Student: The target is a bacterial acyltransferase: MERCSKNGAISRTALFQTFGNARIRVGRGVWIARGCSLITANHDLANPDVHAEPQNIDLGDHCWLGANVVITPGVVLGPHTVVGANAVVTKGFPEGHCVLGGVPAKVIKRLDNTLEKEADR

The starting minibinder is: QELDEELEFIFNELLKGKKAQEILNLFASVIIQKEKVASLTFKMDKDGNDILFVKKDDGNRFILMIKKDGKLRYLGEDEKAFKDILKEVLKEQ

The two are predicted to dock like this:
């Protein structure tokens, strides 16, 4: 418990792949486990030497990405979004306070916003 | 806001052969354990340099650039605190 920091943690094996003017923003206290991939553009299937239009990725405060999670271009995760291991997140969940799972990721549980109040202290 | 020449040399030798993403992840990991971080931003500039922006709670920023030739450039504030980060990164190696 004492070792579970509010600062978050980013695995050294996480992949942050940015293209063009797109960026990946990671908020306060975010945990990103091993093997995660955050990618701001996909290859164009018709012309694979060209990426589709890059889009930002934004992880709100206190998100937690389980092992081997994939975040695709344009995804915004709101605060306190937990993503189960091996999930692929293909759309945004900007309100946060939820647990996502699966491929494609969907909400499997809503969370109480009490955690946000404690973190904001 | 240039790094101490001795530390820059040691660091660039240590980081030789590593990919820019690997280097930035190592710094990010150490920084969030040692500092009160409000946010991190990863991006590439128009010249192909990989950049990590760290916004700290005290308003100061760490700004790290890995140039295409693999050399680290520090462009941020609070150089003394960043030198402590460099020392911690060396210990992790």
């Amino acid at each position: 418990m004492e070792r579970c920091s509010k600062n978050g943690a980013i695995s050294r094996t996480a992949l942050f792949q940015t293209f063009g003017n797109a960026r990946i923003r990671v908020g306060r206290g975010v945990w990103i486990a091993r093997g995660c991939s955050l990618i701001t553009a996909n290859h164009d299937l018709a012309n694979p030497d060209v990426h589709a239009e890059p889009q930002n990725i934004d992880l709100g405060d206190h998100c937690w990405l389980g092992a081997n999670v994939v975040i695709t271009p344009g995804v915004v995760l709101g605060p306190h979004t937990v993503v189960g291991a091996n999930a692929v997140v293909t759309k945004g969940f900007p309100e946060g306070h939820c647990v996502l799972g699966g491929v494609p990721a969907k909400v499997i549980k809503r969370l109480d916003n009490t955690l946000e109040k404690e973190a904001d202290r | 806001q240039e790094l101490d020449e001795e530390l820059e040399f040691i660091f660039n030798e240590l980081l030789k052969g590593k990919k820019a993403q690997e280097i930035l992840n190592l710094f990010a990991s150490v920084i969030i354990q040692k500092e009160k971080v409000a946010s991190l931003t990863f991006k590439m500039d128009k010249d192909g340099n990989d950049i990590l922006f760290v916004k700290k709670d005290d308003g100061n920023r760490f700004i790290l650039m890995i140039k295409k030739d693999g050399k680290l450039r520090y462009l941020g504030e609070d150089e003394k605190a960043f030198k402590d980060i460099l020392k911690e990164v060396l210990k992790e190696q």

Tutor: All structures and binding outcomes here are computed predictions, not experimental measurements.

Student: What do N25H, E35Y and F42W do to the binder?

Tutor: Asn25, on helix 2, hydrogen-bonds to the backbone of target Arg12 and Ala14, and loop residue Glu35 grazes target Asn7. Phe42, on strand 1, pairs backbones with target Ile24 and, like Asn25, lies against target Phe16. The modelled interaction gets much weaker, with no reliable placement of the binder. Larger side chains may crowd the interface, but none can be singled out.

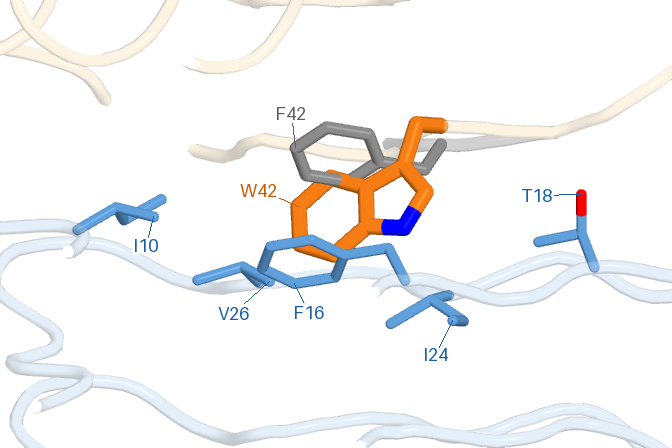
F42W laid onto the starting pose, with the old side chain gray, the new one orange, and target residues including Phe16 and Ile24 blue. Only one of the repeated predictions is pictured each time, with dashes for its possible hydrogen bonds; the text follows the consensus of the predictions, so the two can differ.

Student: What about Q21R, A38Q and F42Y?

Tutor: Gln21, on helix 2, shares target Phe16 with Phe42, while Ala38, on strand 1, pairs backbones with target Arg28. The predicted effect is negative. Arg21 shifts to target Leu15, and the other replacements keep their contacts. Tyrosine's hydroxyl may suit this hydrophobic patch poorly, though Arg21 could also be responsible.

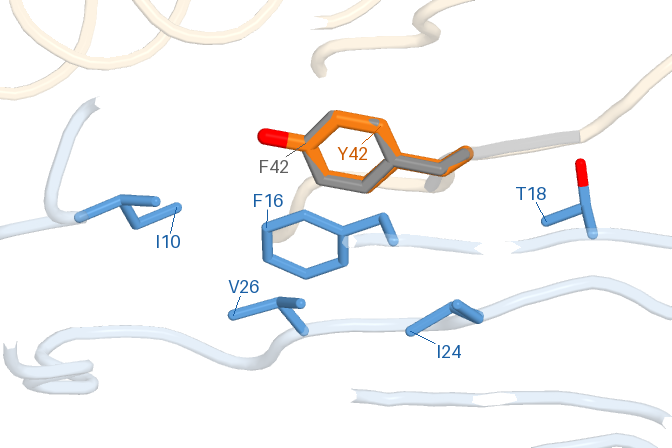
F42Y beside target Ile10, Phe16, Ile24 and Val26.

Student: And Q21E with K87D?

Tutor: Gln21 rests on target Phe16; Lys87, on helix 3, makes no lasting target contact. The modelled interaction gets far weaker, leaving the binder's position uncertain. The contacts don't explain why, or which replacement matters.

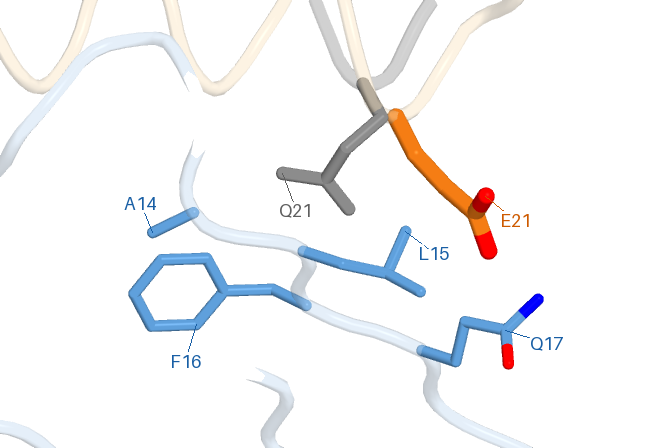
Q21E near target Leu15, Phe16 and Gln17.

Student: Suppose the candidate carries Q21N, F42W and D57E.

Tutor: Gln21 and Phe42 both meet target Phe16, and loop residue Asp57 forms a salt bridge with target Arg28. The predicted effect is neutral, so the starting sequence remains the working design. Asn21 hydrogen-bonds to the backbone of target Ala14 and Phe16, Trp42 spreads across target Ile10, Phe16, Ile24 and Val26, and Glu57 keeps the bridge. Binder Asn25 loses its bond to target Arg12, perhaps offsetting those gains. Tryptophan can evidently fit here.

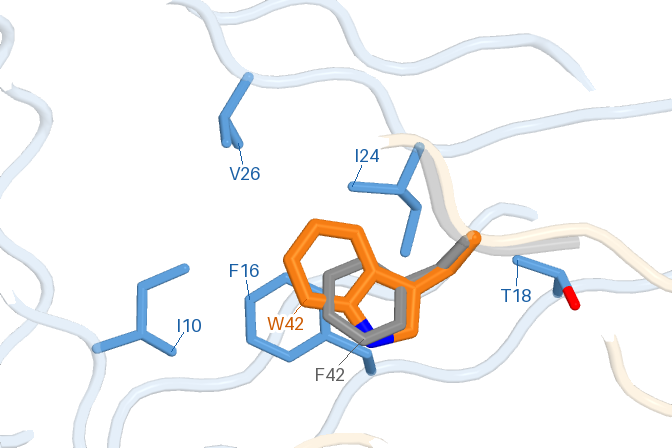
F42W among target Ile10, Phe16, Ile24 and Val26.

Student: How do E35A and L40N fare?

Tutor: Glu35 only brushes target Asn7, whereas Leu40, on strand 1, meets target Val26 through both backbone and side chain. The predicted effect is strongly negative, and no dependable binding arrangement emerges. A polar amide against valine is a plausible cause, although Ala35 cannot be excluded.

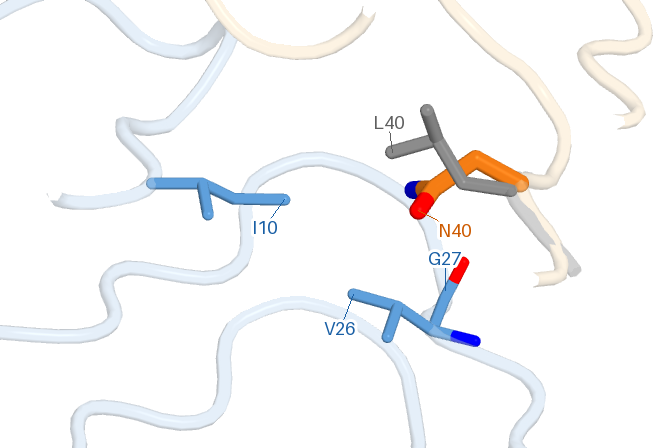
L40N laid onto the starting pose, near target Ile10, Val26 and Gly27.

Student: What happens with I32V and T41E?

Tutor: Ile32, on helix 2, rests on target Ala9 and Ile10, with a backbone hydrogen bond to target Asn7. Thr41, on strand 1, touches target Arg23. The modelled interaction gets stronger, and this becomes the working design. Val32 loses the Asn7 bond but adds contact with target Gly8, Glu41 gains a salt bridge to target Arg25, and binder Asn25 now also bonds to the backbone of target Ser11. Charge pairing and a snugger helix could both contribute.

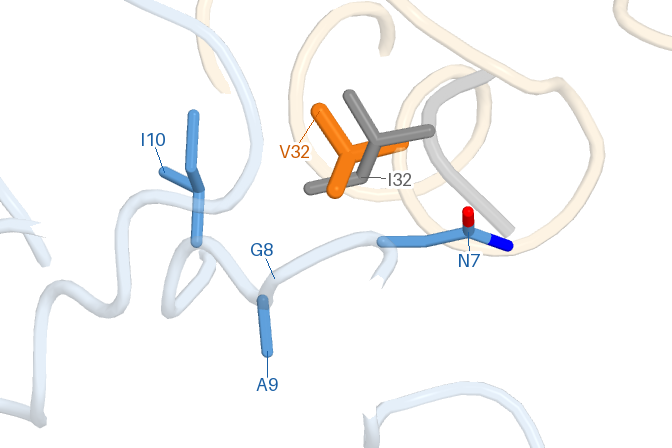
I32V beside target Asn7, Gly8, Ala9 and Ile10.

Student: What comes of Q21D, A38G and K43Q?

Tutor: Gln21 now lies against target Gln17, Ala38 pairs with target Arg28, and Lys43, on strand 1, touches target Arg23. The modelled interaction is about the same. Asp21 only skims the target, Gly38 and Gln43 preserve their contacts, and binder Glu41 moves its salt bridge from target Arg25 to Arg23. Backbone pairing needs no particular side chain, which may explain why glycine is tolerated.

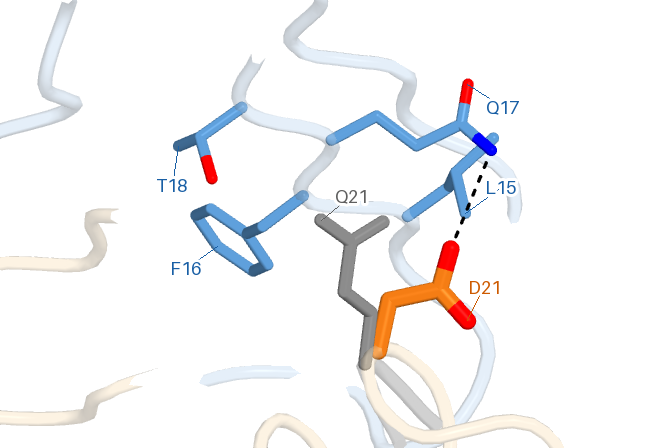
Q21D near target Leu15, Phe16 and Gln17.

Student: And E41I together with K43P?

Tutor: Glu41 bridges to target Arg25, and both old residues touch target Arg23. Here the modelled interaction gets much weaker. Ile41 contacts both arginines but cannot pair with their charge, and Pro43 hardly reaches Arg23. Proline also lacks a backbone NH and tends to distort strands, so either replacement could be costly.

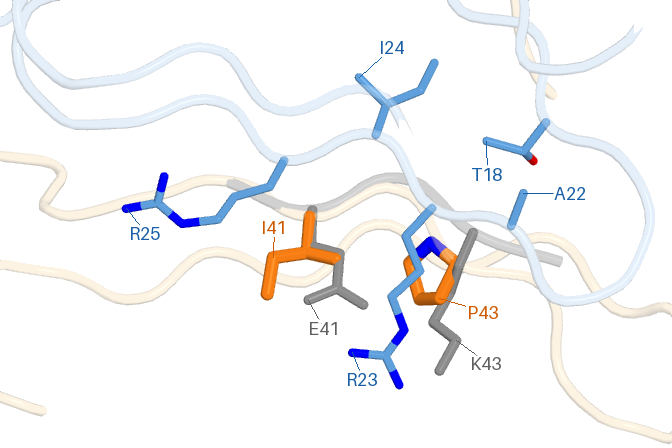
E41I and K43P facing target Arg23, Ile24 and Arg25.

Student: What about pairing A38Q with D57E?

Tutor: Both old residues engage target Arg28, Ala38 through its backbone and Asp57 through its charge. The predicted effect is negligible. Both links survive, though binder Asn25 loses its bond to target Ser11. Either acid seems able to reach this long, flexible arginine.

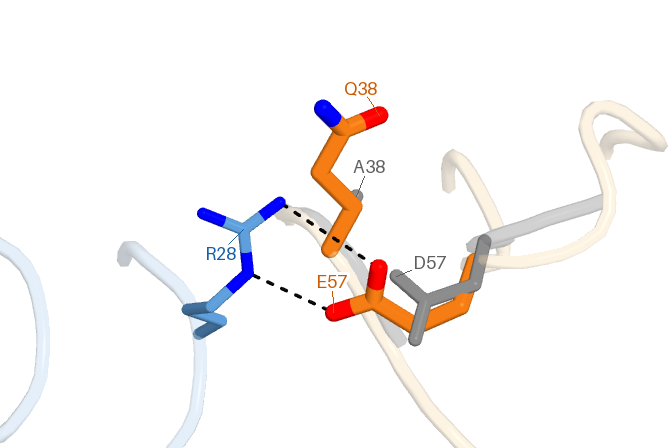
A38Q and D57E around target Arg28.

Student: How does the binder take N25I, L26D and E41Q?

Tutor: Asn25 bonds to the backbone of target Ser11, Arg12 and Ala14. Its helix neighbor Leu26 leans on target Arg12, and Glu41 bridges to target Arg25. The predicted effect is sharply negative, with no trustworthy pose. Branched isoleucine may fit badly against the target loop, aspartate may unsettle the helix, and glutamine removes a charge, but their shares cannot be separated.

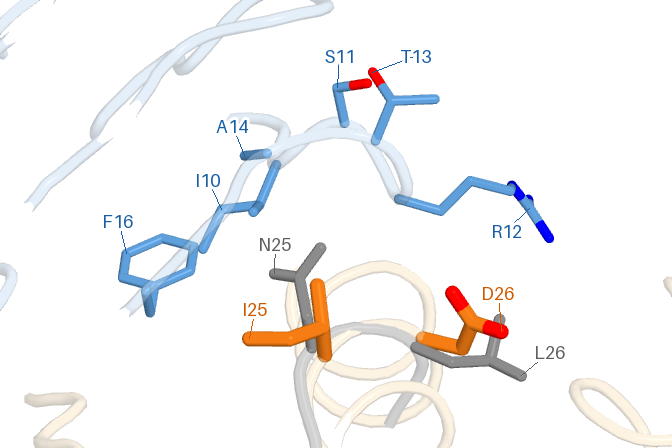
N25I and L26D laid onto the working design's pose, near target Ser11, Arg12, Ala14 and Phe16.

Student: What do L26F, K34L and D57K bring?

Tutor: Leu26 touches target Arg12, Lys34 on helix 2 has no persistent target partner, and Asp57 pairs with target Arg28. The modelled interaction gets weaker. Phe26 keeps its contact and Leu34 makes none, while Lys57 puts a positive charge beside Arg28. Turning attraction into repulsion is the likeliest explanation.

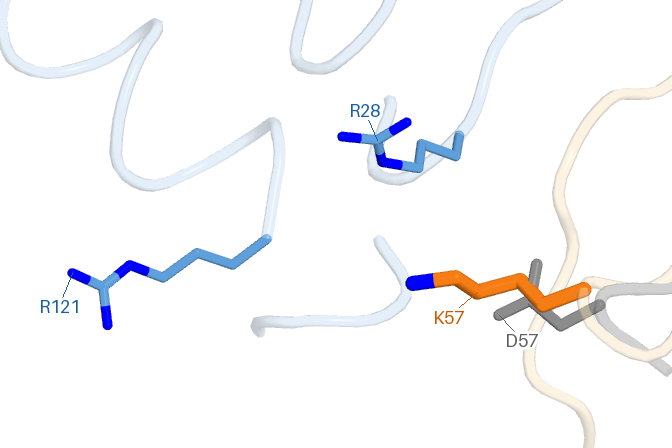
D57K with target Arg28 and Arg121.

Student: And a candidate with Q21E, A38E and K43Y?

Tutor: Gln21 contacts target Gln17, Ala38 pairs backbones with target Arg28, and Lys43 sits against target Arg23. The predicted effect is positive, making this the working design. Glu21 rests on target Leu15, Glu38 adds packing against Arg28, and Tyr43 lies on Arg23. Binder Glu41 now bridges to Arg23 and packs against target Arg25. A more negative binder probably suits these arginines, though no single replacement earns the credit. Glu21 is clearly acceptable here, so the earlier loss may reflect K87D or the different background.

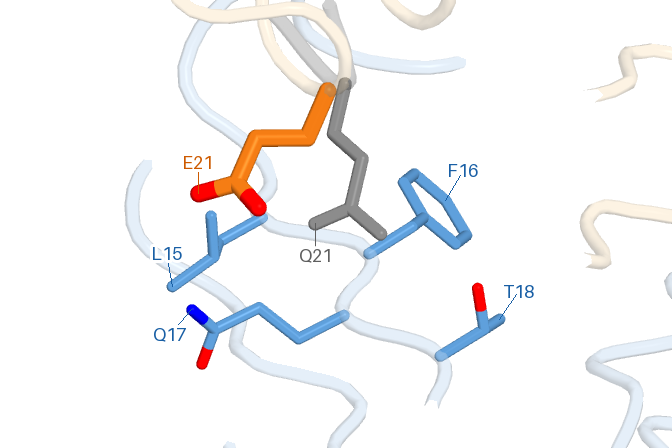
Q21E near target Leu15, Phe16 and Gln17.

Student: What follows from F42Y and E92K?

Tutor: Phe42 meets target Phe16 and Ile24, while Glu92, on helix 3, now forms a salt bridge with target Arg12. The modelled interaction gets weaker. Tyr42 keeps the same contacts, but Lys92 has only a backbone hydrogen bond to Arg12. The charge reversal may hurt, and so may the hydroxyl, since the earlier Tyr42 candidate also lost ground.

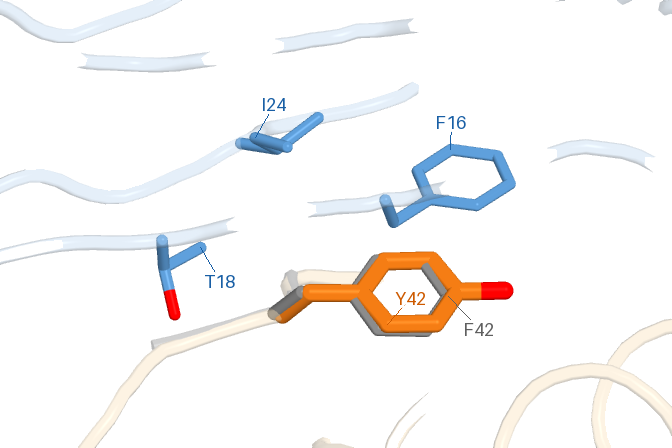
F42Y beside target Phe16, Thr18 and Ile24.

Student: How about K34R, D57E and E92Q?

Tutor: Lys34 has no regular target contact, while Asp57 and Glu92 bridge to target Arg28 and Arg12, respectively. The modelled interaction is essentially unchanged. Arg34 finds no partner and Glu57 keeps the bridge, though binder Glu38 stops packing on Arg28. Gln92 hydrogen-bonds to Arg12, suggesting that a neutral polar group can stand in for the acid.

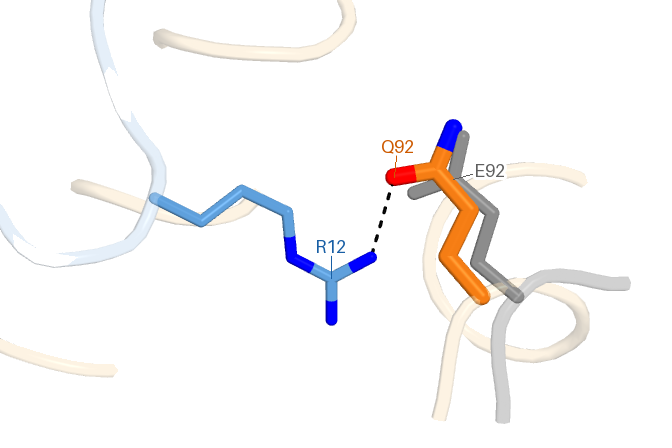
E92Q next to target Arg12.

Student: What is predicted for S29E, F42S and E92Y?

Tutor: Ser29, on helix 2, bonds to the backbone of target Ile10 and touches target Arg12. Phe42 rests on target Phe16, and Glu92 bridges to Arg12. The predicted effect is large and negative. Glu29 takes over that bridge but loses the Ile10 bond, and Tyr92 simply leans on Arg12. Ser42 still touches Phe16, while binder Asn25 no longer does. Serine probably leaves the hydrophobic patch underfilled, although the other replacements may contribute.

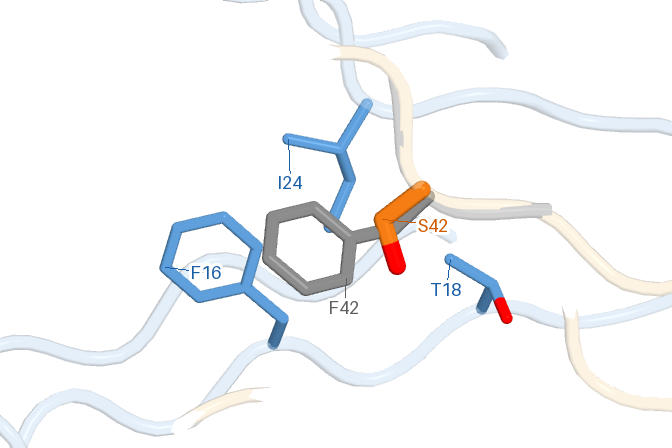
F42S beside target Phe16, Thr18 and Ile24.

Student: And N25A, L26M and N60D?

Tutor: Asn25 bonds to the backbone of target Ser11, Arg12 and Ala14 and touches target Phe16. Leu26 rests on target Arg12, and Asn60, on strand 3, has no stable target contact. The predicted effect is neutral. Ala25 keeps only the Phe16 contact, Met26 just grazes Arg12, Asp60 finds no partner, and binder Phe42 gains packing on target Ile24. Asparagine's hydrogen bonds therefore look dispensable here, and fit may matter more.

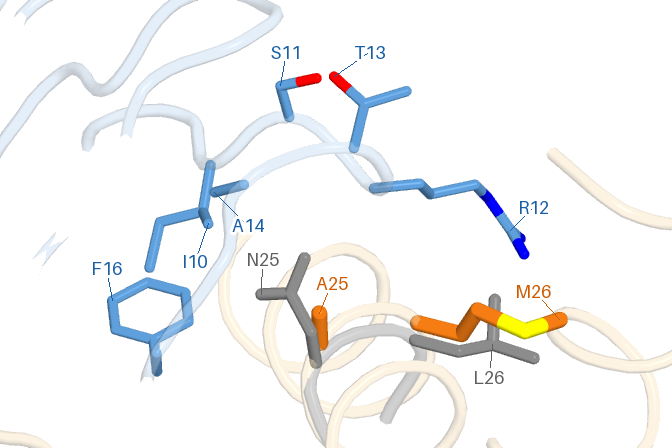
N25A and L26M near target Ser11, Arg12, Ala14 and Phe16.

Student: Which design comes out best overall?

Tutor: The working design carries I32V, T41E, Q21E, A38E and K43Y. Its interface is confidently predicted, and its modelled interaction is stronger than at the start. Its sequence is: QELDEELEFIFNELLKGKKAEEILNLFASVIVQKEKVESLEFYMDKDGNDILFVKKDDGNRFILMIKKDGKLRYLGEDEKAFKDILKEVLKEQ

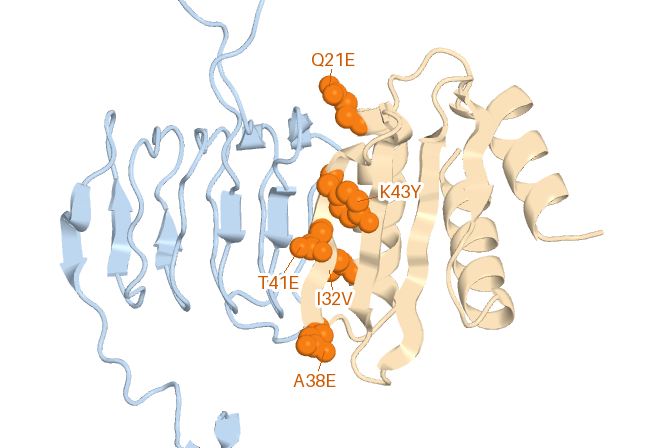
The final complex, with the target pale blue, the binder pale orange, and side chains differing from the start as orange spheres.

Student: What does this target want from a binder?

Tutor: The predictions favor a strand whose positions 38, 40 and 42 pair backbones with target Arg28, Val26 and Ile24. Hydrophobic side chains suit binder positions 40 and 42: leucine against target Ile10 and Val26, and phenylalanine, or possibly tryptophan, against target Phe16. Along the target loop, they favor compact helix residues, such as asparagine or alanine at 25, serine at 29 and valine at 32.

The target's arginines appear to welcome binder Glu38, Glu41 and Tyr43, either acid at 57, and glutamate or glutamine at 92. The predictions argue against lysine at 57 or 92, polar replacements at 40 or 42, bulkier residues at 25, and proline in the pairing strand. Because replacements always came in groups, each preference remains an inference.